# Nanobody variants against archaeal RNA polymerase subunit Rpo5

The nanobody covered a patch of Rpo5, a subunit of archaeal DNA-directed RNA polymerase, formed by a helix, a β-strand and nearby loops. All structures and effects on binding described here were computed, and none was measured.

Target sequence: MSEEPETVQVFNVLNHELVPVHEVLDEDEAKALMARYGVKEDQLPKIQVADPAARAAGARPGDIIRVVRMSPTAGKAVAYRFVVEY

Starting nanobody: QVQLVESGGGLVQAGGSLRLSCAASGNNFSIISMGWYRQTPGSQRELVATIKDLRTNYAGNTNYVDSVKGRFTISGDNAKNTVYLQMSSLKPEDTAVYYCNLLALIIGEMEEKNYWGQGTQVTVSS

Modelled complex:
């Protein structure tokens, strides 16, 4: 996976409707998510730590990422992924 | 999959009341919020009221557009996955198609998705 988006202008491109925002949940958010929906880490869909968007978010293996797409026409779409390394 | 069943619309005289219902059915989803939107021809769909988590009703849990505050009340029945909109003191301006909305987390995919009812017509005559 290439480390393409890094900063400034690229960050704005990552926030474009075709490039979802990836946010690492803090410890409290991750616990609350799992408790609310009755899921454990191994039940979450996975994303590789090497994924460019996961890297841009500063994710590490064991983190949970919230993936948010915002569109003026399509609205908000949210998904959750557990970060893994092979 | 998740489906929404709406009921309760119709024709009513100004000053009258109607109660809308919307039940969510399906498997492997958790309700984040439900609500009601309305739309007239040629306009965008407008928020009317939302309720977060059907388990409890308190001030931070509900939201209303200003034009319906004091006249409409949103409530939920968590056991039935059902949201209600009690509409009172109805005005001709409330005439619209009312749509139930569900924001749900789909457990297997861990994705939040919006679902919409087919809409129910509310017509308020003078």
């Amino acid at each position: 996976m290439s480390e393409e988006p890094e900063t400034v202008q690229v960050f704005n491109v990552l926030n474009h409707e075709l490039v979802p925002v990836h946010e690492v949940l803090d410890e409290d958010e991750a616990k609350a998510l799992m408790a609310r929906y009755g899921v454990k880490e191994d039940q979450l869909p996975k994303i590789q730590v090497a994924d460019p968007a996961a890297r841009a978010a500063g994710a590490r293996p064991g983190d949970i990422i919230r993936v948010v797409r915002m569109s003026p026409t399509a609205g908000k779409a949210v998904a959750y992924r557990f970060v893994v390394e092979y | 999959q998740v489906q929404l069943v709406e009921s309760g619309g119709g024709l009513v005289q100004a000053g009258g009341s109607l109660r809308l219902s919307c039940a969510a059915s399906g498997n492997n989803f958790s309700i984040i919020s439900m609500g009601w939107y309305r739309q007239t021809p040629g306009s965008q769909r407008e928020l009317v009221a939302t309720i977060k988590d059907l388990r409890t009703n308190y001030a931070g849990n509900t939201n209303y557009v200003d034009s319906v505050k004091g006249r409409f009340t949103i409530s939920g029945d968590n056991a039935k996955n059902t949201v209600y909109l009690q509409m009172s003191s109805l005005k001709p301006e409330d005439t619209a198609v009312y749509y139930c909305n569900l924001l749900a987390l789909i457990i297997g995919e861990m994705e939040e998705k919006n679902y919409w009812g087919q809409g129910t017509q509310v017509t308020v005559s003078s």

Numbering runs sequentially along each chain, without an antibody scheme. The nanobody's CDR1 and CDR2 met the target helix at Arg36 and Tyr37, while CDR3 reached from that helix to the strand bearing Val78 to Arg81. Each variant was made from, and compared with, the best design so far, called the working design.

## CDR3 along the target strand

The first variant combined I107Y, M110L, E111W and E112I in CDR3. Ile107 had packed on target Tyr37, and Met110 on target Leu33, Val39, Leu44, Pro45 and Tyr80. Glu111 had formed a salt bridge with target Arg81, and Glu112 had hydrogen-bonded to target Val78 and Tyr80. Against the starting design, predicted binding was far inferior. No reliable pose emerged, perhaps because so much of the loop's packing and polar bonding changed at once.

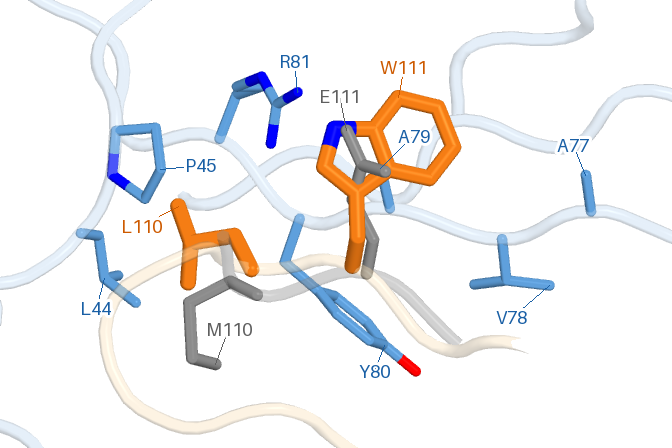
M110L and E111W are laid onto the earlier pose near target Leu44, Pro45, Tyr80 and Arg81, with old side chains gray, new ones orange and target residues blue. Dashes in these pictures mark polar contacts in a single prediction; only those that persist from model to model count as bonds in the text.

E109G removed a CDR3 side chain where the binder's backbone had hydrogen-bonded to target Arg81. Modelled binding worsened, and the pose became uncertain. Glycine can still make backbone bonds, so the cost may have come from a looser loop or the loss of negative charge near the arginine.

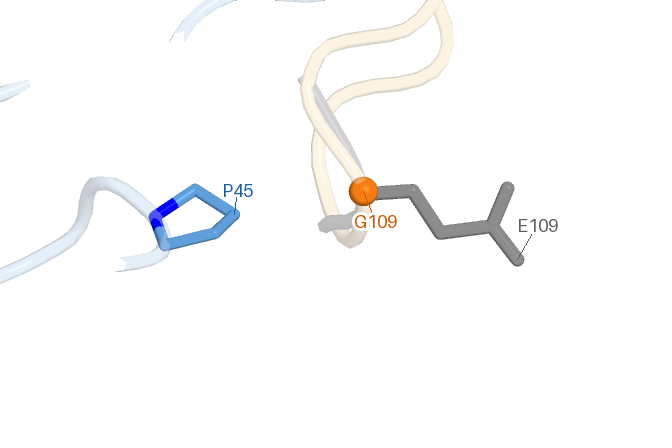
E109G is shown with target Pro45.

I31P, L105A, E112Y and N114R spanned CDR1 and CDR3. The backbone of Ile31 had bonded to target Arg36, Leu105 had packed on target Tyr37 and Tyr80, Glu112 had lain along target Val78, and Asn114 had no stable partner. The set sharply reduced predicted affinity and left no dependable pose. Proline constrains the backbone and alanine gives up most of leucine's packing, but neither was tested alone.

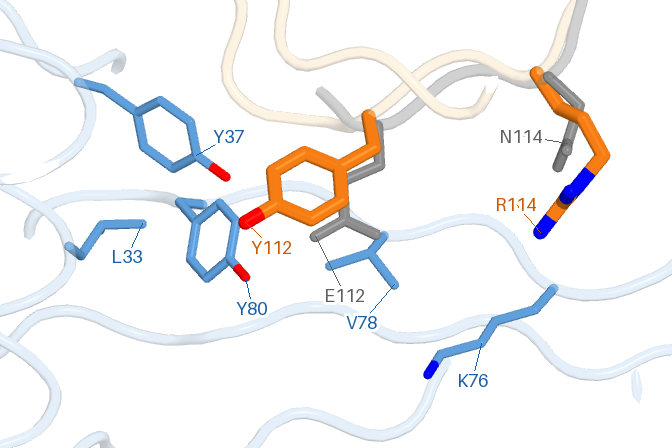
E112Y and N114R are laid onto the earlier pose near target Tyr37, Lys76, Val78 and Tyr80.

I107W enlarged the binder side chain resting on target Tyr37. It was a large downgrade to computed binding, and the nanobody could not be placed with confidence. The space beside that tyrosine was probably too tight for an indole ring.

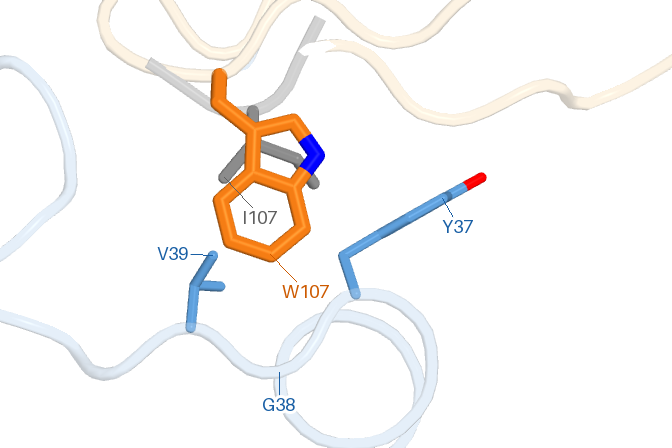
I107W is shown with target Tyr37, Gly38 and Val39.

Next came M110L and E111F, at the binder methionine among target Leu44, Pro45 and Tyr80 and the glutamate paired with target Arg81. They hurt predicted binding badly, leaving the pose unresolved. Branched leucine may not reach where flexible methionine did, and phenylalanine cannot form a salt bridge; either could have been responsible.

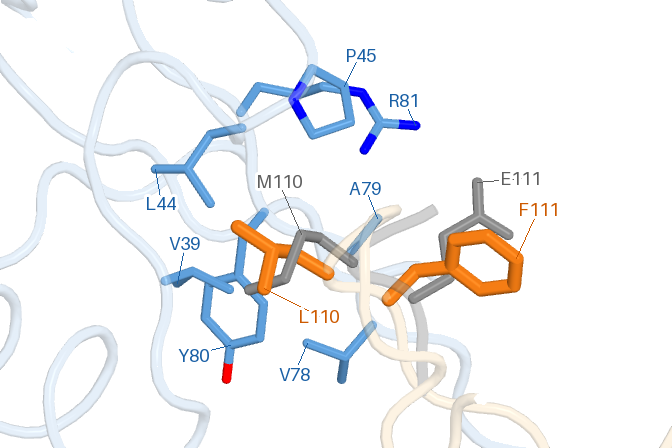
M110L and E111F are laid onto the earlier pose near target Leu44, Pro45, Tyr80 and Arg81.

## Around the target helix and the tip of CDR3

D53Y and E109K replaced acidic binder residues. Asp53 in CDR2 had formed a salt bridge with target Arg36, and Glu109 had bonded through its backbone to target Arg81. Set against the working design, the variant was predicted to bind far less well. It had no trustworthy pose, plausibly because the binder had become more positive opposite target arginines.

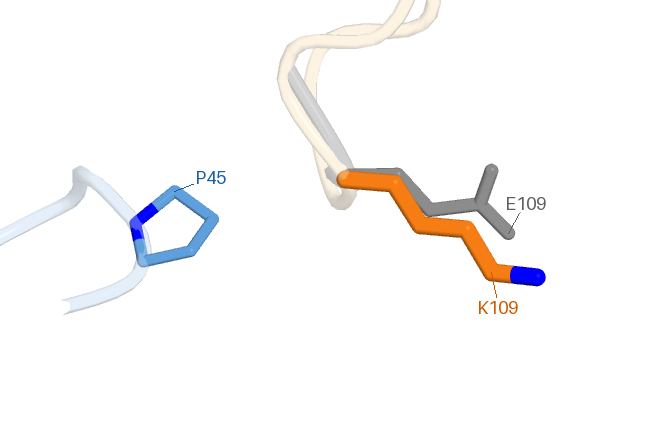
E109K is shown with target Pro45.

S30F replaced a small CDR1 residue that had packed on target Tyr37. Modelled binding improved, and this became the working design. Phe30 still packed on that tyrosine, although binder Met110 lost contact with target Leu33. An aromatic ring probably covered the tyrosine more fully than serine could.

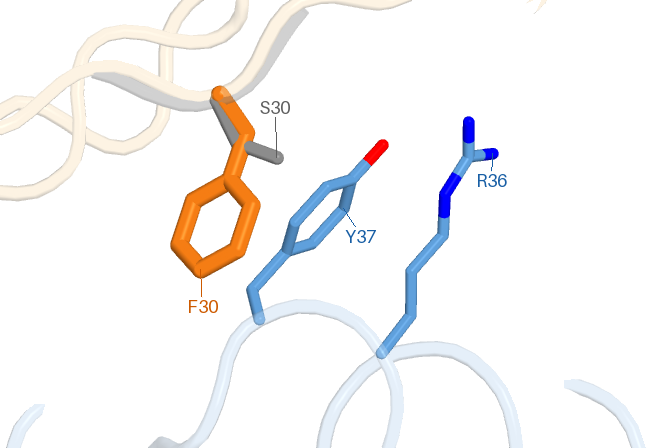
S30F is shown with target Arg36 and Tyr37.

L105V, I107T, E111I and E112I put β-branched residues along CDR3. Leu105 had packed on target Tyr37 and Tyr80, Ile107 now only grazed target Tyr37 and Val39, and the glutamates had met target Arg81 and Val78. The substitutions greatly lowered expected affinity, and no firm pose was found. Shorter reach at position 105 and the lost salt bridge were both possible causes.

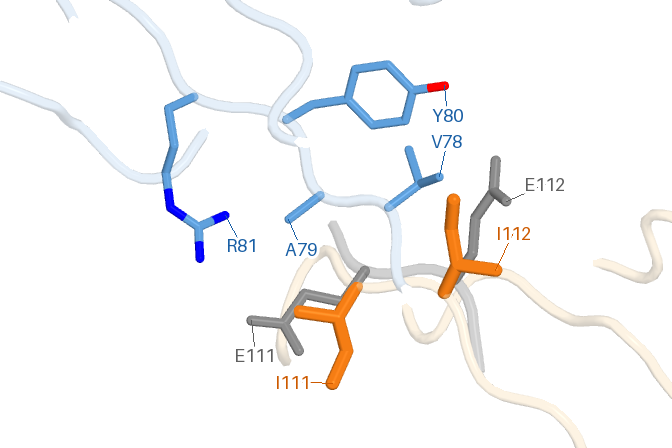
E112I and E111I are laid onto the earlier pose along target Val78 to Arg81.

L105R and G108V altered the binder leucine against target Tyr37 and Tyr80 and a glycine that brushed target Pro45. The pair amounted to a severe downgrade in predicted binding, with no settled pose. Arginine may have brought charge into a nonpolar contact, or valine may have strained the loop.

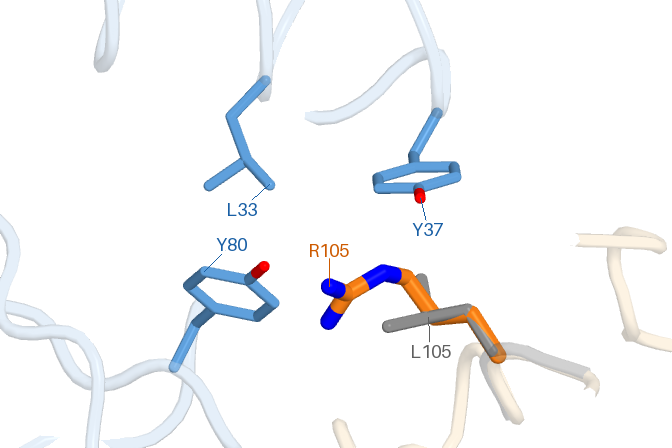
L105R is laid onto the earlier pose near target Leu33, Tyr37 and Tyr80.

F30W, E109F, M110T and E112F followed. Binder Phe30 had covered target Tyr37, while the backbones of Glu109, Met110 and Glu112 had bonded to target Arg81, Tyr80 and Val78, respectively. Computed binding suffered heavily, and the pose was unreliable. Threonine was probably too short to replace methionine's packing, though the new aromatic residues may also have interfered.

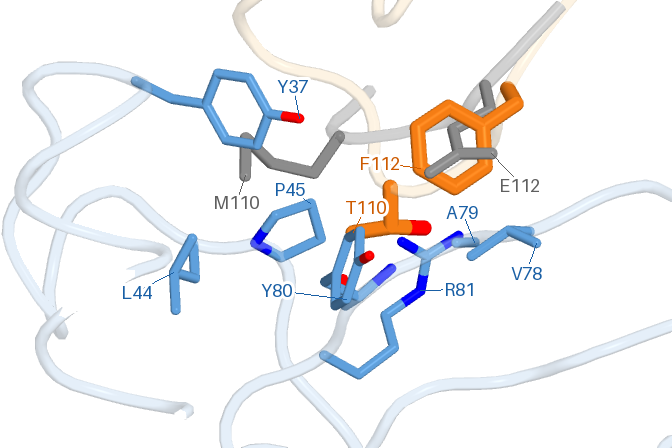
M110T and E112F are laid onto the earlier pose near target Leu44, Pro45, Val78 and Tyr80.

L105W and G108I added bulk where the binder had packed on target Tyr37 and Tyr80 and skimmed target Pro45. Compared with the working design, predicted binding was much poorer. No convincing pose remained. Both new residues were hydrophobic, which suggested a problem of size or shape.

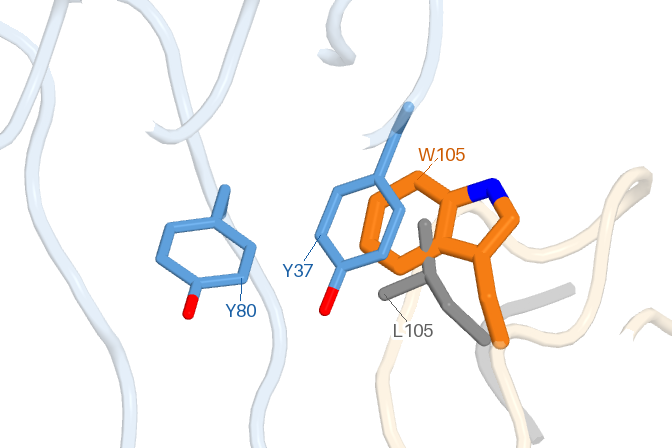
L105W is shown with target Tyr37 and Tyr80.

L105V and E111Q were chemically milder, shortening the binder's contact with target Tyr37 and Tyr80 and neutralizing the partner of target Arg81. Modelled binding fell steeply, and the nanobody's placement was uncertain. At least one of the two positions apparently needed a close match, in reach or in charge.

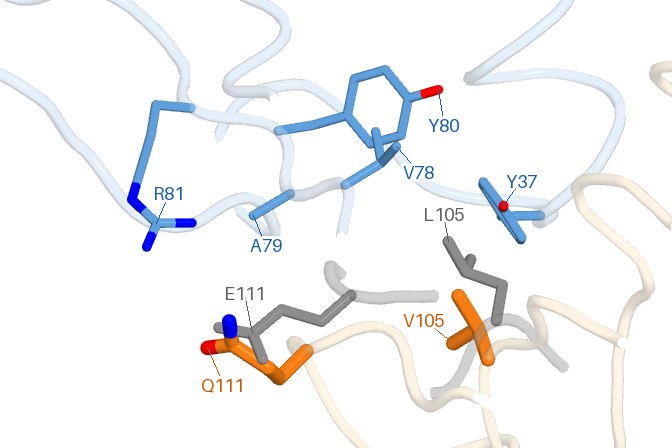
E111Q and L105V are shown with target Tyr37, Tyr80 and Arg81.

I32A, I107P, G108R and E112L mostly affected light contacts: binder Ile32 with target Arg36 and Tyr37, Ile107 with target Tyr37 and Val39, and Gly108 with target Pro45. Glu112 had packed on and bonded to target Val78. The combination strongly reduced predicted affinity and gave no credible pose. Adding proline and removing the adjacent glycine may have reshaped CDR3.

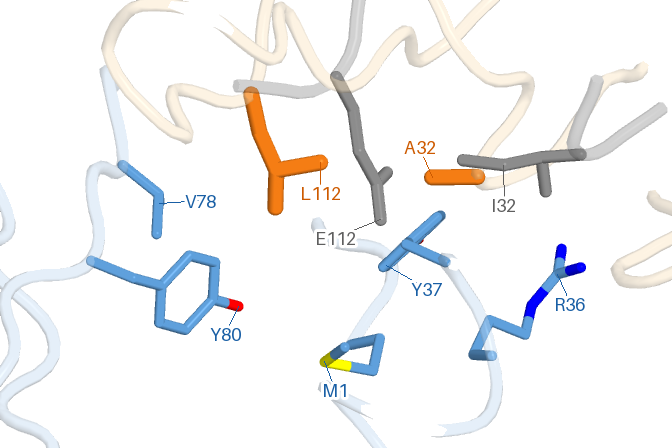
E112L and I32A are shown with target Arg36, Tyr37, Val78 and Tyr80.

## The strand's near end and the flanks of the site

E112Q removed the charge from the binder residue that had packed on target Val78 and paired with its backbone. It was about neutral for computed binding and was not kept. Gln112 preserved those contacts, added a hydrogen bond to the Val78 backbone and packed on target Ala77, while binder Ile32 settled onto target Tyr37. The charge seemed dispensable, but the extra contacts brought no clear gain.

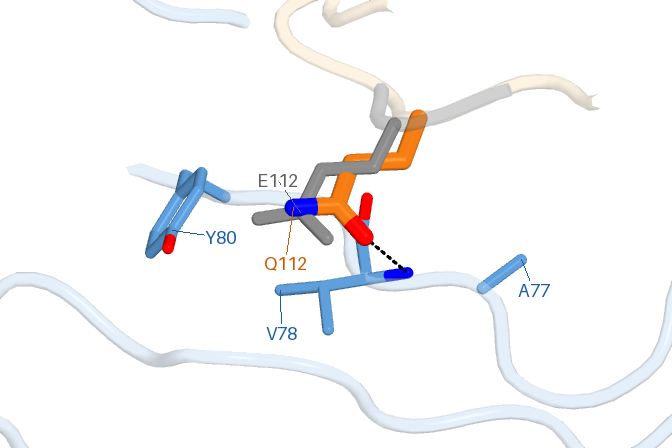
E112Q is shown with target Ala77, Val78 and Tyr80.

E112Q returned alongside D53N, R55G and N114Y. By now, binder Asp53 and Arg55 in CDR2 had no stable target partners, Glu112 still lay against target Val78, and Asn114 only brushed target Lys76. The set helped predicted binding, and all four substitutions entered the working design.

Binder Tyr114 packed on target Ala74, Gly75 and Lys76 and hydrogen-bonded to the backbone of Ala74 and Lys76. Gln112 behaved as before, Asn53 grazed target Arg36, Gly55 made no lasting contact, and Met110 gained packing on target Leu33 and Tyr37. The tyrosine's new foothold was the likeliest explanation, although it was not separated from the CDR2 changes.

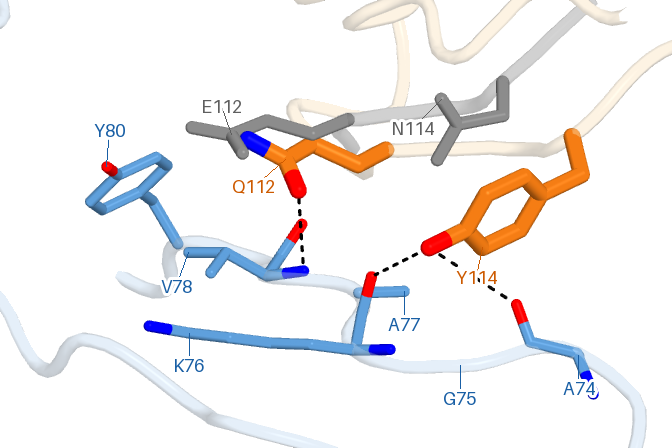
E112Q and N114Y are shown along target Ala74 to Val78.

L105I, I107F, M110Y and Y114F reshaped the binder's packing. The first three old residues had all touched target Tyr37, with Met110 also reaching target Val39, Leu44, Pro45 and Tyr80, and Tyr114 had lain on target Ala74 to Lys76. Predicted binding was far below that of the working design, with no secure pose. Rigid rings at positions 107 and 110 may have crowded the helix.

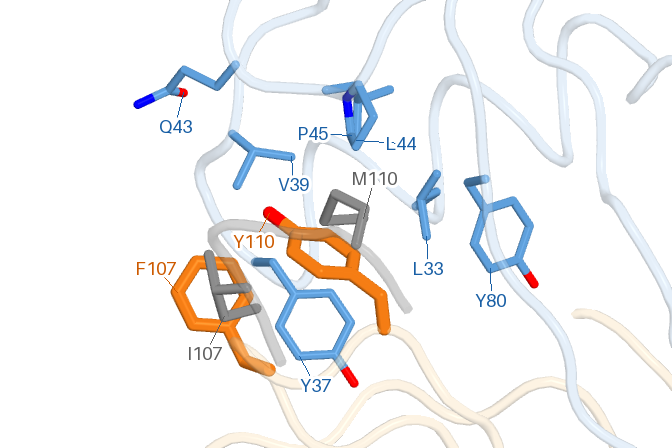
M110Y and I107F are shown with target Leu33, Tyr37, Val39, Leu44, Pro45 and Tyr80.

F30M and Y114F removed the binder ring on target Tyr37 and the hydroxyl of the tyrosine bonded to target Ala74 and Lys76. Modelled binding declined. Met30 still packed on target Tyr37, and Phe114 packed on target Ala74 to Ala77 but lacked the hydrogen bonds. The loss could have reflected the missing hydroxyl, the missing ring or both.

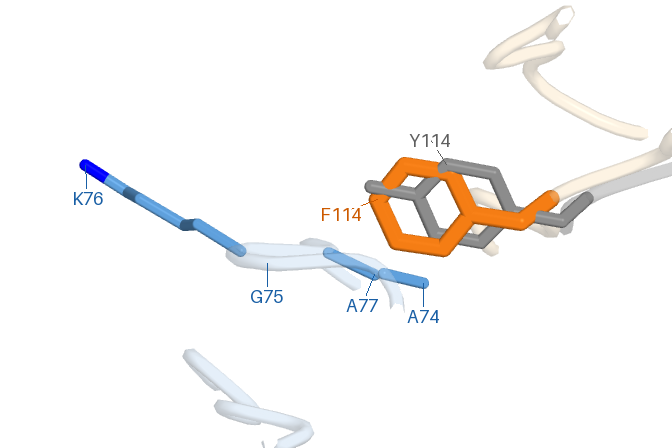
Y114F is shown with target Ala74, Gly75, Lys76 and Ala77.

I32D and G108Q introduced polar side chains where binder Ile32 had grazed target Arg36 and Tyr37, and Gly108 had grazed target Pro45. The pair enhanced predicted affinity and was carried forward. Asp32 formed a salt bridge with target Arg36 and both packed on and hydrogen-bonded to target Tyr37, while Gln108 remained peripheral.

Binder Phe30 also gained packing on target Arg36, though Ile107 stopped packing on target Tyr37 and Met110 on target Leu33. A carboxylate suited to both the arginine and the tyrosine hydroxyl probably explained the gain, but I32D was not tested alone.

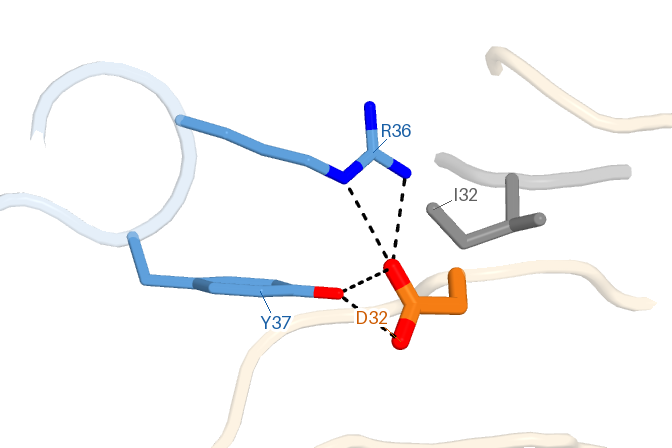
I32D is shown with target Arg36 and Tyr37.

L103F enlarged a CDR3 residue that had made only glancing contact with target Lys76. It was a downgrade to expected binding. Phe103 merely brushed target Lys76 and Val78. Binder Gln112 traded its Ala77 packing and added Val78 bond for hydrogen bonds to target Tyr37 and Tyr80, Tyr114 lost packing on target Ala74, and Met110 regained target Leu33. The ring may have displaced its neighbors without adding useful contact.

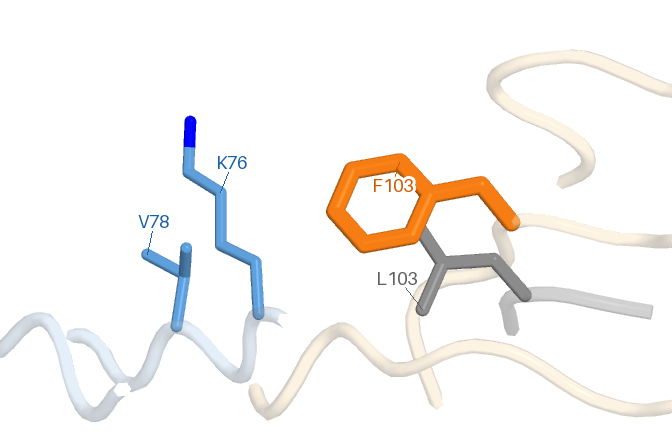
L103F is shown with target Lys76 and Val78.

## The whole interface

The best design carried S30F, I32D, D53N, R55G, G108Q, E112Q and N114Y. It had a confidently modelled interface and was predicted to bind far better than the starting nanobody.

Final nanobody: QVQLVESGGGLVQAGGSLRLSCAASGNNFFIDSMGWYRQTPGSQRELVATIKNLGTNYAGNTNYVDSVKGRFTISGDNAKNTVYLQMSSLKPEDTAVYYCNLLALIIQEMEQKYYWGQGTQVTVSS

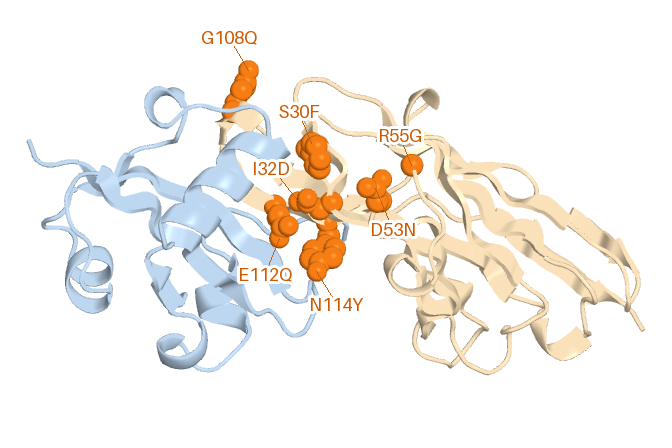
The final complex is shown with the target pale blue, the binder pale orange and side chains that differ from the start as orange spheres.

At the target helix, the predictions favored phenylalanine at binder position 30 and, less directly, aspartate at 32, both engaging Arg36 and Tyr37. In CDR3 they favored keeping Leu105 against target Tyr37 and Tyr80, and flexible Met110 among target Tyr37, Val39, Leu44, Pro45 and Tyr80. Those two positions were only changed in combinations, so their exact requirements remained uncertain.

Along the target strand, the predictions favored preserving the backbone bonds from binder positions 109, 110 and 112. The preferred side chains were glutamate at 109, glutamate at 111 to pair with target Arg69 and Arg81, either glutamate or glutamine at 112, and tyrosine at 114 to pack and hydrogen-bond around target Lys76. They disfavored tryptophan at 107, phenylalanine at 103, glycine at 109, and combinations that swapped the polar residues along the strand for hydrophobic ones.